# Nanobody variants against a DUF4404 family protein

The target is a DUF4404 family protein from a Verrucomicrobiota bacterium.

Target sequence: MRLSFIRELRQTMIQETIKQIESRIENSESLPPERRNELLGLLAKLQSETRELAKTHNDQAQSIVGFTQIATHEATRSQRDARLVKLASQGLRQSVEEFEASHPKLAQIVNTISTTLSNSGI

Starting nanobody, numbered sequentially along the chain: QVQLVETGGGLVQAGGSLRLSCATSGFISINYLVGWYRQAPGKERELVASIFGETIRIYADSVKGRFTISRDNAKNTISLEMNSLKPDDTAVYYCNIDRLGGDDRTNWGQGTQVTVSS

Modelled complex:
């Protein structure tokens, strides 16, 4: 039971981080409603794909979600710095490069999130 | 409020190396975005490098391959190893802690001057 509890906590860490990202997007005043809805849809897909990736590549799944969190935070600041949004979005795209052939859905979702965050404007 | 003290700046010839250190007065959570920024006279402060968690690092394009950011959680320090320095790297260097809970990037130290002569 104790080991089962620890495994359950580790398995939900990605889910909890994605919920934090979703909350940030839902509460953002800087995102147009259409962009917000698009990002929330993409994050639901990201949660499914990163949960599957975590079964074999847990560290990389955590890194993808971590870059998504940084990129989202920079894109949703009330006073954005476009240079920081660009750098964070580049980091996010690079985090999935090794998975483009083996996990093409994941790579597509991440690249679409990155593009959507980079094009979000106030 | 966590106090930040930058050290390790100085005068160095182009092509040389420096290692900057940022000591903090309090614990730095793994969940904070920690970074080095720089400001040259008459310019805006710009990101040099940042680190999040154990493995996530972001570098400005102008410093990629030359600078390395690292953290030592046991010593509550953040370091910036700067190699192949150029005159354009001349600036005051600041460390910063961003807690990612709000919009705030306002907690800055005094900075450390880096001057690269040609």
């Amino acid at each position: 039971m104790r080991l089962s509890f620890i495994r359950e906590l580790r398995q939900t860490m990605i889910q909890e981080t994605i919920k934090q990202i979703e909350s940030r997007i839902e509460n953002s005043e800087s995102l147009p409603p259409e962009r917000r809805n698009e990002l929330l849809g993409l994050l639901a897909k990201l949660q499914s794909e990163t949960r599957e990736l975590a079964k074999t590549h847990n560290d990389q799944a955590q890194s993808i979600v971590g870059f998504t969190q940084i990129a989202t935070h920079e894109a949703t600041r009330s006073q954005r710095d476009a240079r920081l949004v660009k750098l964070a979005s580049q980091g996010l795209r690079q985090s999935v490069e090794e998975f483009e052939a083996s996990h093409p859905k994941l790579a597509q979702i991440v690249n679409t999130i990155s593009t959507t965050l980079s094009n979000s404007g106030i | 409020q966590v106090q930040l003290v930058e050290t390790g700046g100085g005068l160095v010839q182009a092509g040389g190396s420096l290692r900057l250190s940022c000591a903090t007065s309090g614990f730095i959570s793994i969940n904070y975005l920690v970074g080095w920024y720089r400001q040259a006279p008459g310019k805006e402060r710009e990101l040099v490098a940042s680190i999040f968690g154990e493995t996530i690092r972001i570098y400005a394009d102008s410093v990629k391959g030359r600078f390395t950011i690292s953290r030592d959680n046991a010593k509550n320090t953040i370091s910036l190893e700067m190699n192949s320095l150029k005159p354009d790297d001349t600036a005051v260097y600041y460390c910063n802690i961003d807690r990612l809970g709000g919009d705030d990037r306002t907690n800055w130290g005094q900075g450390t001057q880096v001057t690269v002569s040609s």

All structures and binding effects here come from computation rather than measurement.

## Tyrosine in place of Phe52, asparagine in place of Leu100, glutamate in place of Gly102

What do these binder mutations do to predicted affinity?

Result: They lower it sharply. Originally, Phe52 in CDR2 rests on the target's Ile70, while in CDR3 Leu100 lies against the target's His73 and Gly102 grazes its Arg24 and His73. The variant cannot be placed reliably, so the cause is unclear.

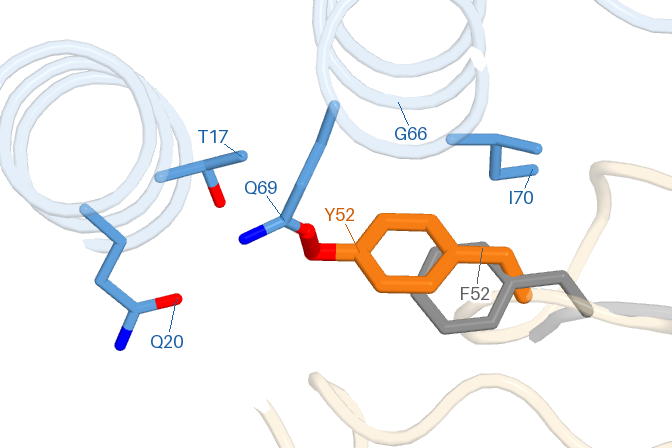
Tyrosine in place of Phe52 near the target's Gln69 and Ile70, with old side chains gray, new ones orange and target residues blue throughout the close-ups. Dashes in these pictures mark polar contacts in a single prediction; the text goes by what most predictions agree on, which may be fewer bonds.

## Methionine in place of Phe52, glutamine in place of Gly102, serine in place of Asp103

Is this variant predicted to outperform the starting design?

Result: No, it underperforms. The binder adopts a different pose, with Met52 against the target's Phe67, Ile70, Leu87 and Ala88. Gln102 finds no lasting partner. Ser103 reaches the target's His73 and Arg77 but lacks aspartate's salt bridge to Arg24, a possible cost.

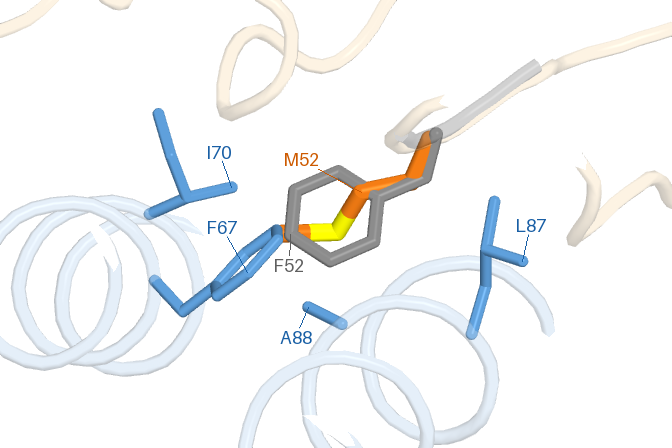
Methionine in place of Phe52 by the target's Phe67, Ile70 and Leu87, with the old binder overlaid on the new pose.

## Phenylalanine in place of Leu33, histidine in place of Ile58, aspartate in place of Gly102

Would you expect these mutations to help the binder engage the target?

Result: No, they should hinder it greatly. Leu33 in CDR1 touches the target's Ile70, and Ile58 in CDR2 covers its Phe67, Ile70, Leu87 and Ala88. Polar histidine may suit that greasy patch poorly, but no dependable pose emerges to confirm it.

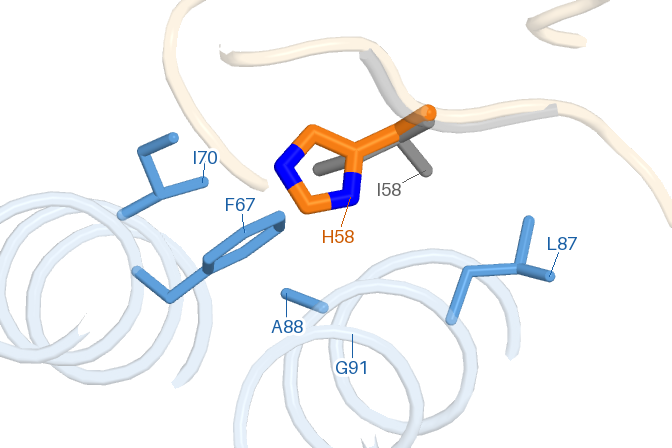
Histidine in place of Ile58, overlaid on the earlier pose by the target's Phe67, Ile70 and Leu87.

## Methionine in place of Leu100

How does predicted affinity change with this mutation?

Result: It rises, making this the best design so far. Methionine keeps leucine's contact with the target's His73 and adds Gln69. Its longer, flexible side chain probably follows the helix surface better while staying nonpolar.

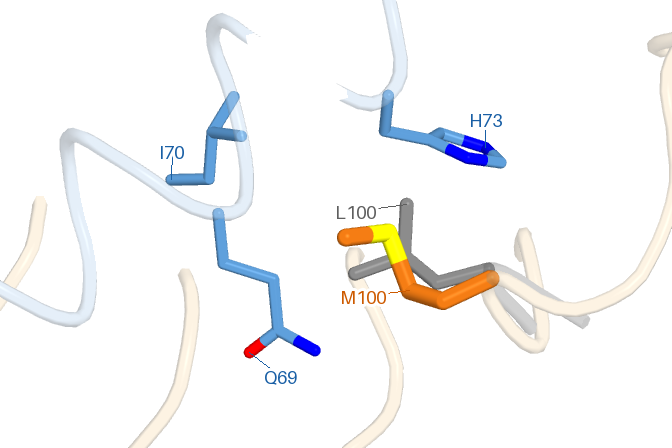
Methionine in place of Leu100 beside the target's Gln69, Ile70 and His73.

## Asparagine in place of Arg57, arginine in place of Asp103, serine in place of Asp104

What do these mutations do to modelled affinity?

Result: They lower it. Binder position 57 only brushes the target's Phe67 either way. Arg103 hydrogen-bonds to the target's Asn27, Thr76 and Ser78, and Ser104 also bonds to Ser78. However, the salt bridge to the target's Arg24 becomes a meeting of positive charges, which may outweigh those gains.

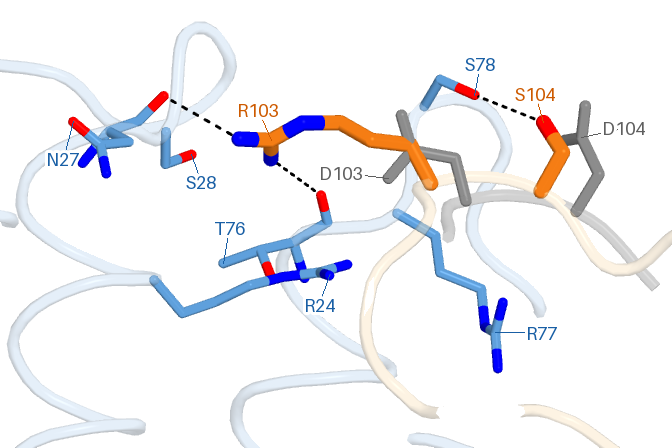
Arginine in place of Asp103 and serine in place of Asp104 near the target's Arg24, Arg77 and Ser78.

## Serine in place of Asp104

Is this mutation alone predicted to improve on the best design so far?

Result: No, it falls far short. Asp104 only skims the target's Arg77 and Ser78, yet its replacement leaves no reliable pose. Those light contacts do not explain so large a loss.

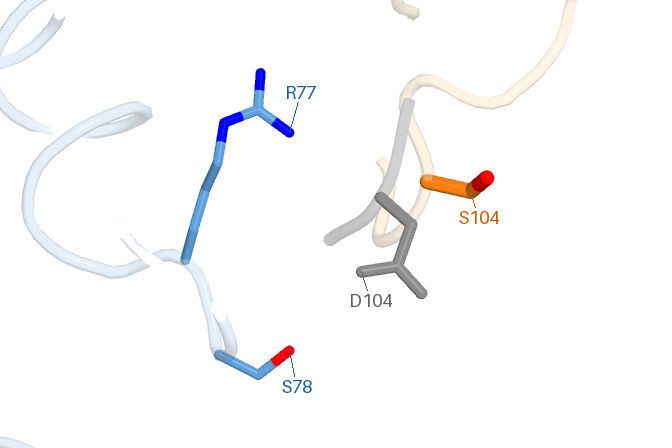
Serine in place of Asp104, overlaid on the earlier pose near the target's Arg77 and Ser78.

## Tryptophan in place of Leu33, isoleucine in place of Phe52, valine in place of Tyr59

Would you expect this combination to aid engagement?

Result: No, it should be a major hindrance. In the best design so far, Leu33 grazes the target's Ile70 and Glu74, Phe52 lies on its Gln69 and Ile70, and Tyr59 in CDR2 brushes its Leu87. Bulky tryptophan might crowd the interface, but the variant's placement is too uncertain to say.

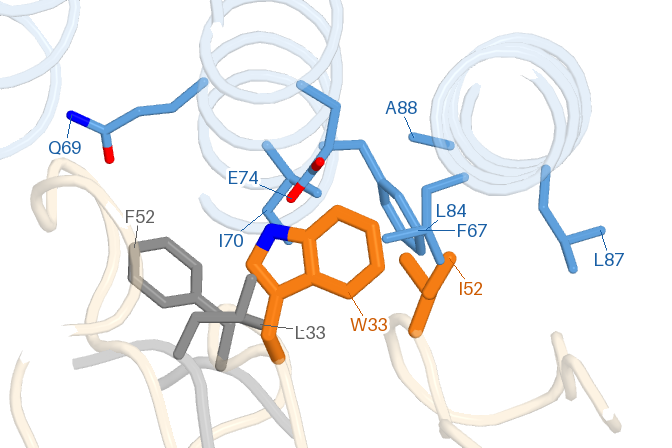
Tryptophan in place of Leu33 and isoleucine in place of Phe52 near the target's Gln69, Ile70 and Glu74.

## Arginine in place of Ile30

How does predicted affinity respond?

Result: It holds steady, and the mutation is not kept. Neither side chain at this CDR1 position stays in touch with the target. The binder's Gly102 and Asp103 gain contacts with the target's Arg24, Arg77 and Ser78, to no evident benefit.

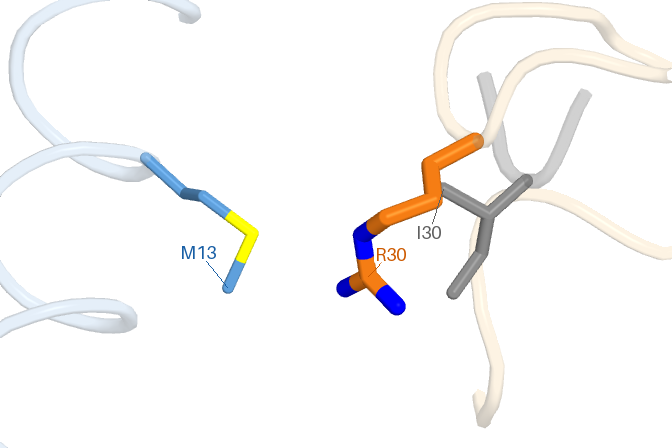
Arginine in place of Ile30, shown with the target's Met13.

## Glutamine in place of Thr55, proline in place of Asp98, tyrosine in place of Arg105

What do these mutations do to computed affinity?

Result: They lower it steeply, leaving no trustworthy pose. Thr55 merely grazes the target's Ser63. In CDR3, however, Asp98 hydrogen-bonds to the target's His73 and forms a salt bridge with its Arg77, while Arg105 pairs with its Glu74. Removing these complementary charges is a plausible cause, as is proline's constraint on the backbone.

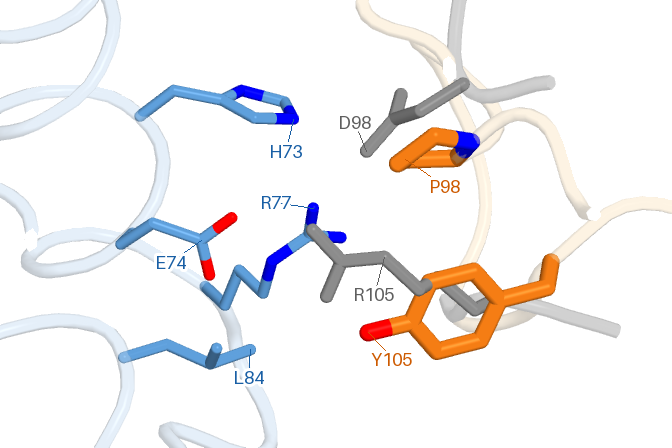
Tyrosine in place of Arg105 and proline in place of Asp98, overlaid on the earlier pose by the target's His73, Glu74 and Arg77.

## Serine in place of Ile56, methionine in place of Tyr59, glutamine in place of Gly102

Is this variant predicted to outperform the best design so far?

Result: No, it is on par and is not kept. Ile56 in CDR2 covers the target's Ser63, Gly66 and Phe67. Serine stays against the latter two and hydrogen-bonds to the Ser63 backbone, perhaps offsetting its smaller size. Met59 and Gln102 remain peripheral, and Phe52 gains contact with the target's Thr17.

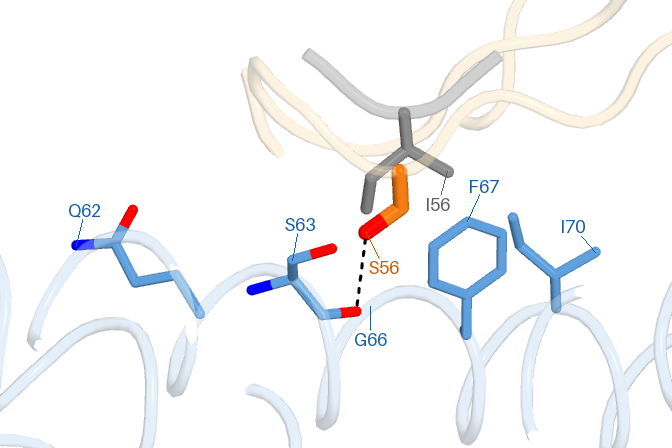
Serine in place of Ile56 beside the target's Ser63, Gly66 and Phe67.

## Isoleucine in place of Tyr59

Would you expect this mutation to help the binder?

Result: No, it should hinder engagement severely. Tyrosine's light touch on the target's Leu87 disappears, and the neighboring Ile58 loses the target's Phe67. The effect may be indirect, though these changes hardly account for its size.

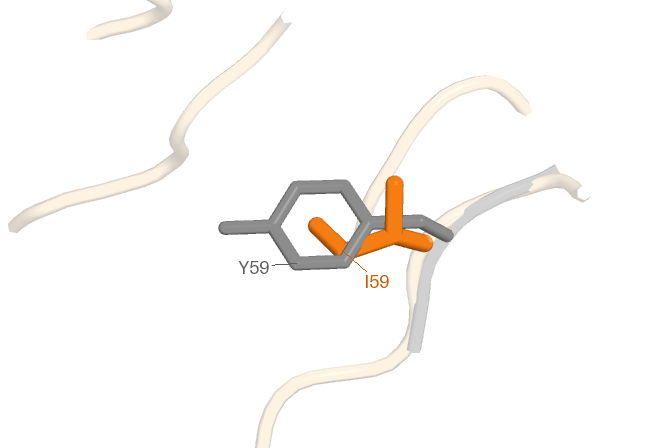
Isoleucine in place of Tyr59, with the old binder overlaid on the new pose and no target residue close enough to draw.

## Isoleucine in place of Leu33, tyrosine in place of Asp98, threonine in place of Gly102

What change in affinity is predicted?

Result: A large fall, with no reliable pose. Leu33 and Gly102 touch the target only lightly, whereas Asp98 bonds to its His73 and Arg77. Neutral tyrosine cannot form the salt bridge, making it a suspect, though it is not tested alone.

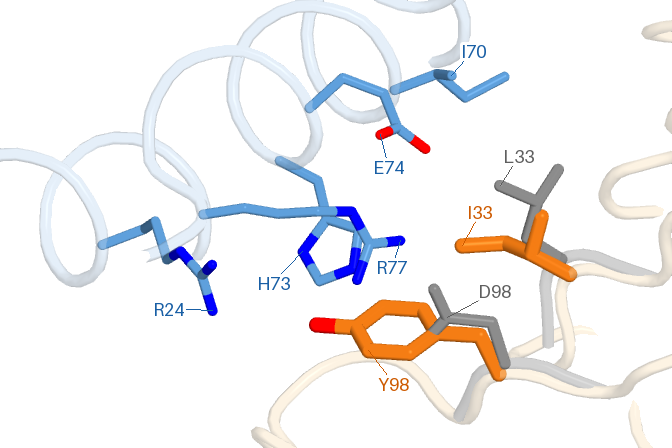
Tyrosine in place of Asp98 and isoleucine in place of Leu33, overlaid on the earlier pose by the target's Ile70, His73 and Arg77.

## Valine in place of Ile58, aspartate in place of Tyr59, glutamate in place of Asp104

What does this combination do to predicted affinity?

Result: It lowers it greatly. The pose shifts, and the shorter Val58 keeps the target's Leu87 but loses Phe67, Ile70 and Ala88. Asp59 makes no lasting contact, and Glu104 only grazes the target's Arg77. The binder's Ile56 also leaves the target's Gly66 and Phe67, and its framework Glu44 loses a salt bridge to Arg83. Reduced hydrophobic packing probably contributes.

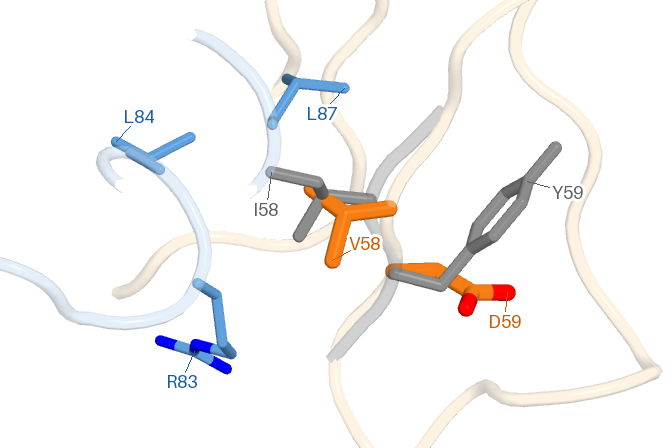
Valine in place of Ile58 and aspartate in place of Tyr59 near the target's Arg83, Leu84 and Leu87, with the old binder overlaid on the new pose.

## Aspartate in place of Phe52, arginine in place of Ile56, arginine in place of Gly102

Is this variant predicted to beat the best design so far?

Result: No, it does far worse and cannot be placed with confidence. Phe52 and Ile56 cover an uncharged stretch of target helix that includes Gly66, Phe67 and Ile70, where burying charges would likely be costly. Arg102 also adds positive charge where glycine sits near the target's Arg24 and Arg77.

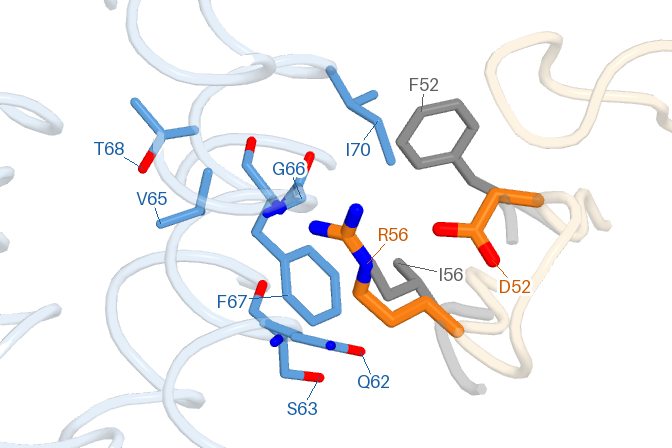
Arginine in place of Ile56 and aspartate in place of Phe52, overlaid on the earlier pose by the target's Gly66, Phe67 and Ile70.

## Glutamate in place of Met100

Would you expect this mutation to strengthen engagement?

Result: No, it should weaken it greatly. Glutamate leaves the target's Gln69 and His73 for Gln20. The binder's Asp103 gains a salt bridge to the target's Arg77, but Glu44 loses its own to Arg83. Since only one residue changes, this suggests that position 100 prefers a nonpolar side chain.

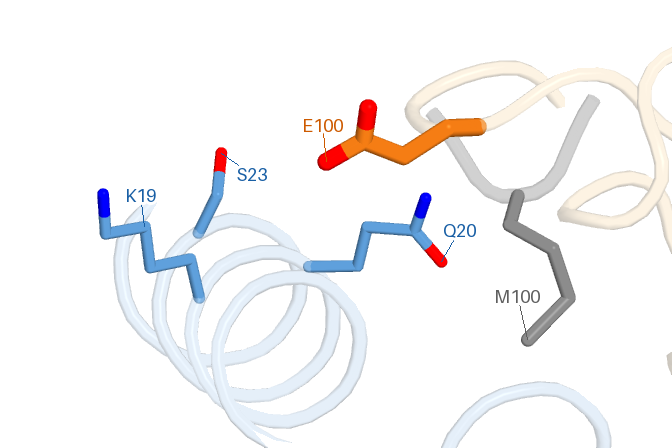
Glutamate in place of Met100 near the target's Lys19, Gln20 and Ser23, with the old binder overlaid on the new pose.

## Arginine in place of Ile30, isoleucine in place of Tyr59, serine in place of Gly102

How does predicted affinity change?

Result: It rises, and all three mutations join Met100 in the best design so far. Arg30 stays clear of the target, and Ile59 and Ser102 touch it only lightly. Although Ile58 loses the target's Phe67, the Gly101 backbone now hydrogen-bonds to the target's Arg24 and His73, and Asp103 to its Ser78 backbone.

Alone, Arg30 is neutral and Ile59 very unfavorable in the predictions, so context matters. Serine may settle CDR3 into a better shape, but no variant isolates it.

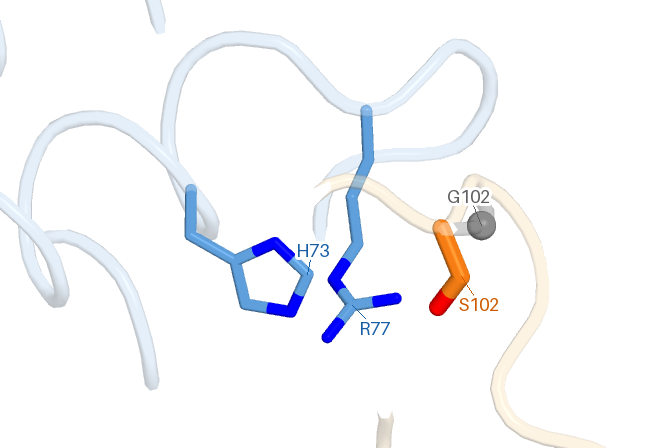
Serine in place of Gly102 near the target's His73 and Arg77.

## Tyrosine in place of Phe52, arginine in place of Gly53, leucine in place of Ile56

What do these CDR2 mutations do to modelled affinity?

Result: They raise it, and all are carried forward. Tyr52 keeps phenylalanine's packing on the target's Gln69 and Ile70 and adds a hydrogen bond to Gln69. Arg53 hydrogen-bonds to the target's Thr17, where glycine had no partner. Leu56 preserves the contacts with the target's Ser63, Gly66 and Phe67, though Leu33 loses Ile70.

Adding polar bonds while keeping most packing plausibly explains the gain, which belongs to the set. Tyr52 also appears in the poorly scoring first variant, so that result says little about tyrosine itself.

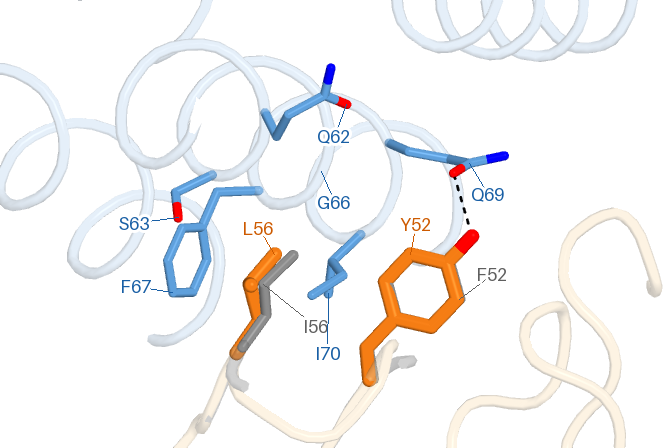
Leucine in place of Ile56 and tyrosine in place of Phe52 along the target's Gly66, Phe67, Gln69 and Ile70.

## Glutamate in place of Leu56, valine in place of Ile59, threonine in place of Met100

Is this variant predicted to outperform the best design so far?

Result: No, it underperforms by a wide margin. Glu56 loses the target's Gly66 and puts a charge against Phe67. The short Thr100 keeps the target's Gln69 but loses Ile70 and His73, while Val59 still grazes Leu87. New packing by the binder's Leu33 and Tyr37 apparently cannot compensate.

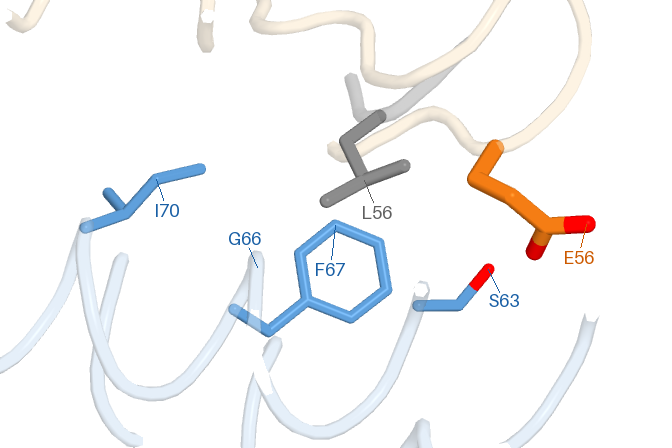
Glutamate in place of Leu56 beside the target's Ser63, Gly66 and Phe67.

## Leucine in place of Arg53, serine in place of Leu56, serine in place of Arg99

Would you expect these mutations to help engagement?

Result: No, they should hinder it. Leu53 trades the hydrogen bond to the target's Thr17 for packing on Met13. Ser56 bonds to the target's backbone at Ser63 and Phe67, and Ser99 loses arginine's slight touch on His73. Hydrogen bonds from Tyr52 to the target's Gln69 and from Ser102 to its Arg24 also vanish. These lost bonds may matter more than Ser56, which an earlier variant tolerates.

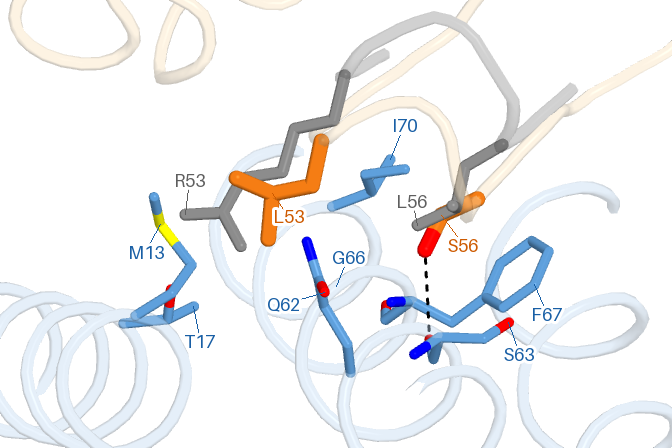
Serine in place of Leu56 and leucine in place of Arg53 near the target's Met13, Thr17, Ser63 and Phe67.

## What the predictions favor

The best design overall carries Arg30, Tyr52, Arg53, Leu56, Ile59, Met100 and Ser102. It is predicted to bind far better than the starting nanobody, with a confidently modelled interface.

Its sequence: QVQLVETGGGLVQAGGSLRLSCATSGFISRNYLVGWYRQAPGKERELVASIYRETLRIIADSVKGRFTISRDNAKNTISLEMNSLKPDDTAVYYCNIDRMGSDDRTNWGQGTQVTVSS

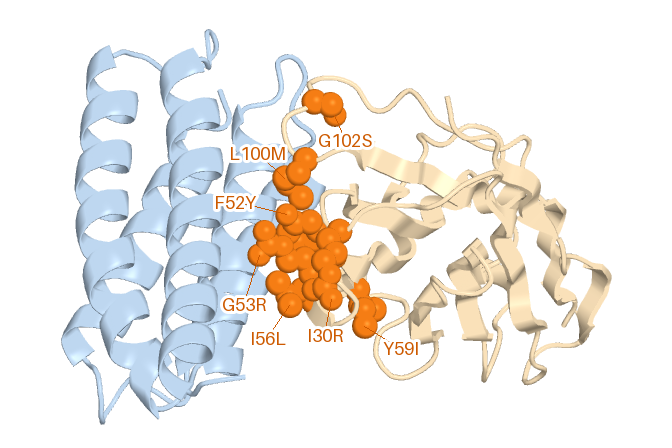
The whole final complex, with the target pale blue, the binder pale orange and side chains that differ from the start as orange spheres.

The predictions favor nonpolar cover for the target's helices: methionine at binder position 100 over Gln69, Ile70 and His73, isoleucine at 58 over Phe67 and Leu87, leucine or isoleucine at 56 over Gly66 and Phe67, and framework Leu47 on Leu84. Alongside these, an aromatic ring at 52 and arginine at 53 appear useful, with Tyr52 hydrogen-bonding to the target's Gln69 and Arg53 to its Thr17.

They also favor matched charges, with the binder's Asp98 facing the target's Arg77, Asp103 facing Arg24, Arg105 facing Glu74 and Glu44 facing Arg83. Small residues at binder positions 101 and 102 suit the backbone bonds to the target's Arg24.

The changes to avoid are charges at binder positions 52, 56, 100 or 102, bulky rings at 33, a shorter or polar residue at 58, and loss of the CDR3 salt bridges, though most of this evidence comes from combined mutations. Binder positions 59 and 104 also call for care, since a single mutation at either can sharply lower predicted affinity despite their slight contact with the target.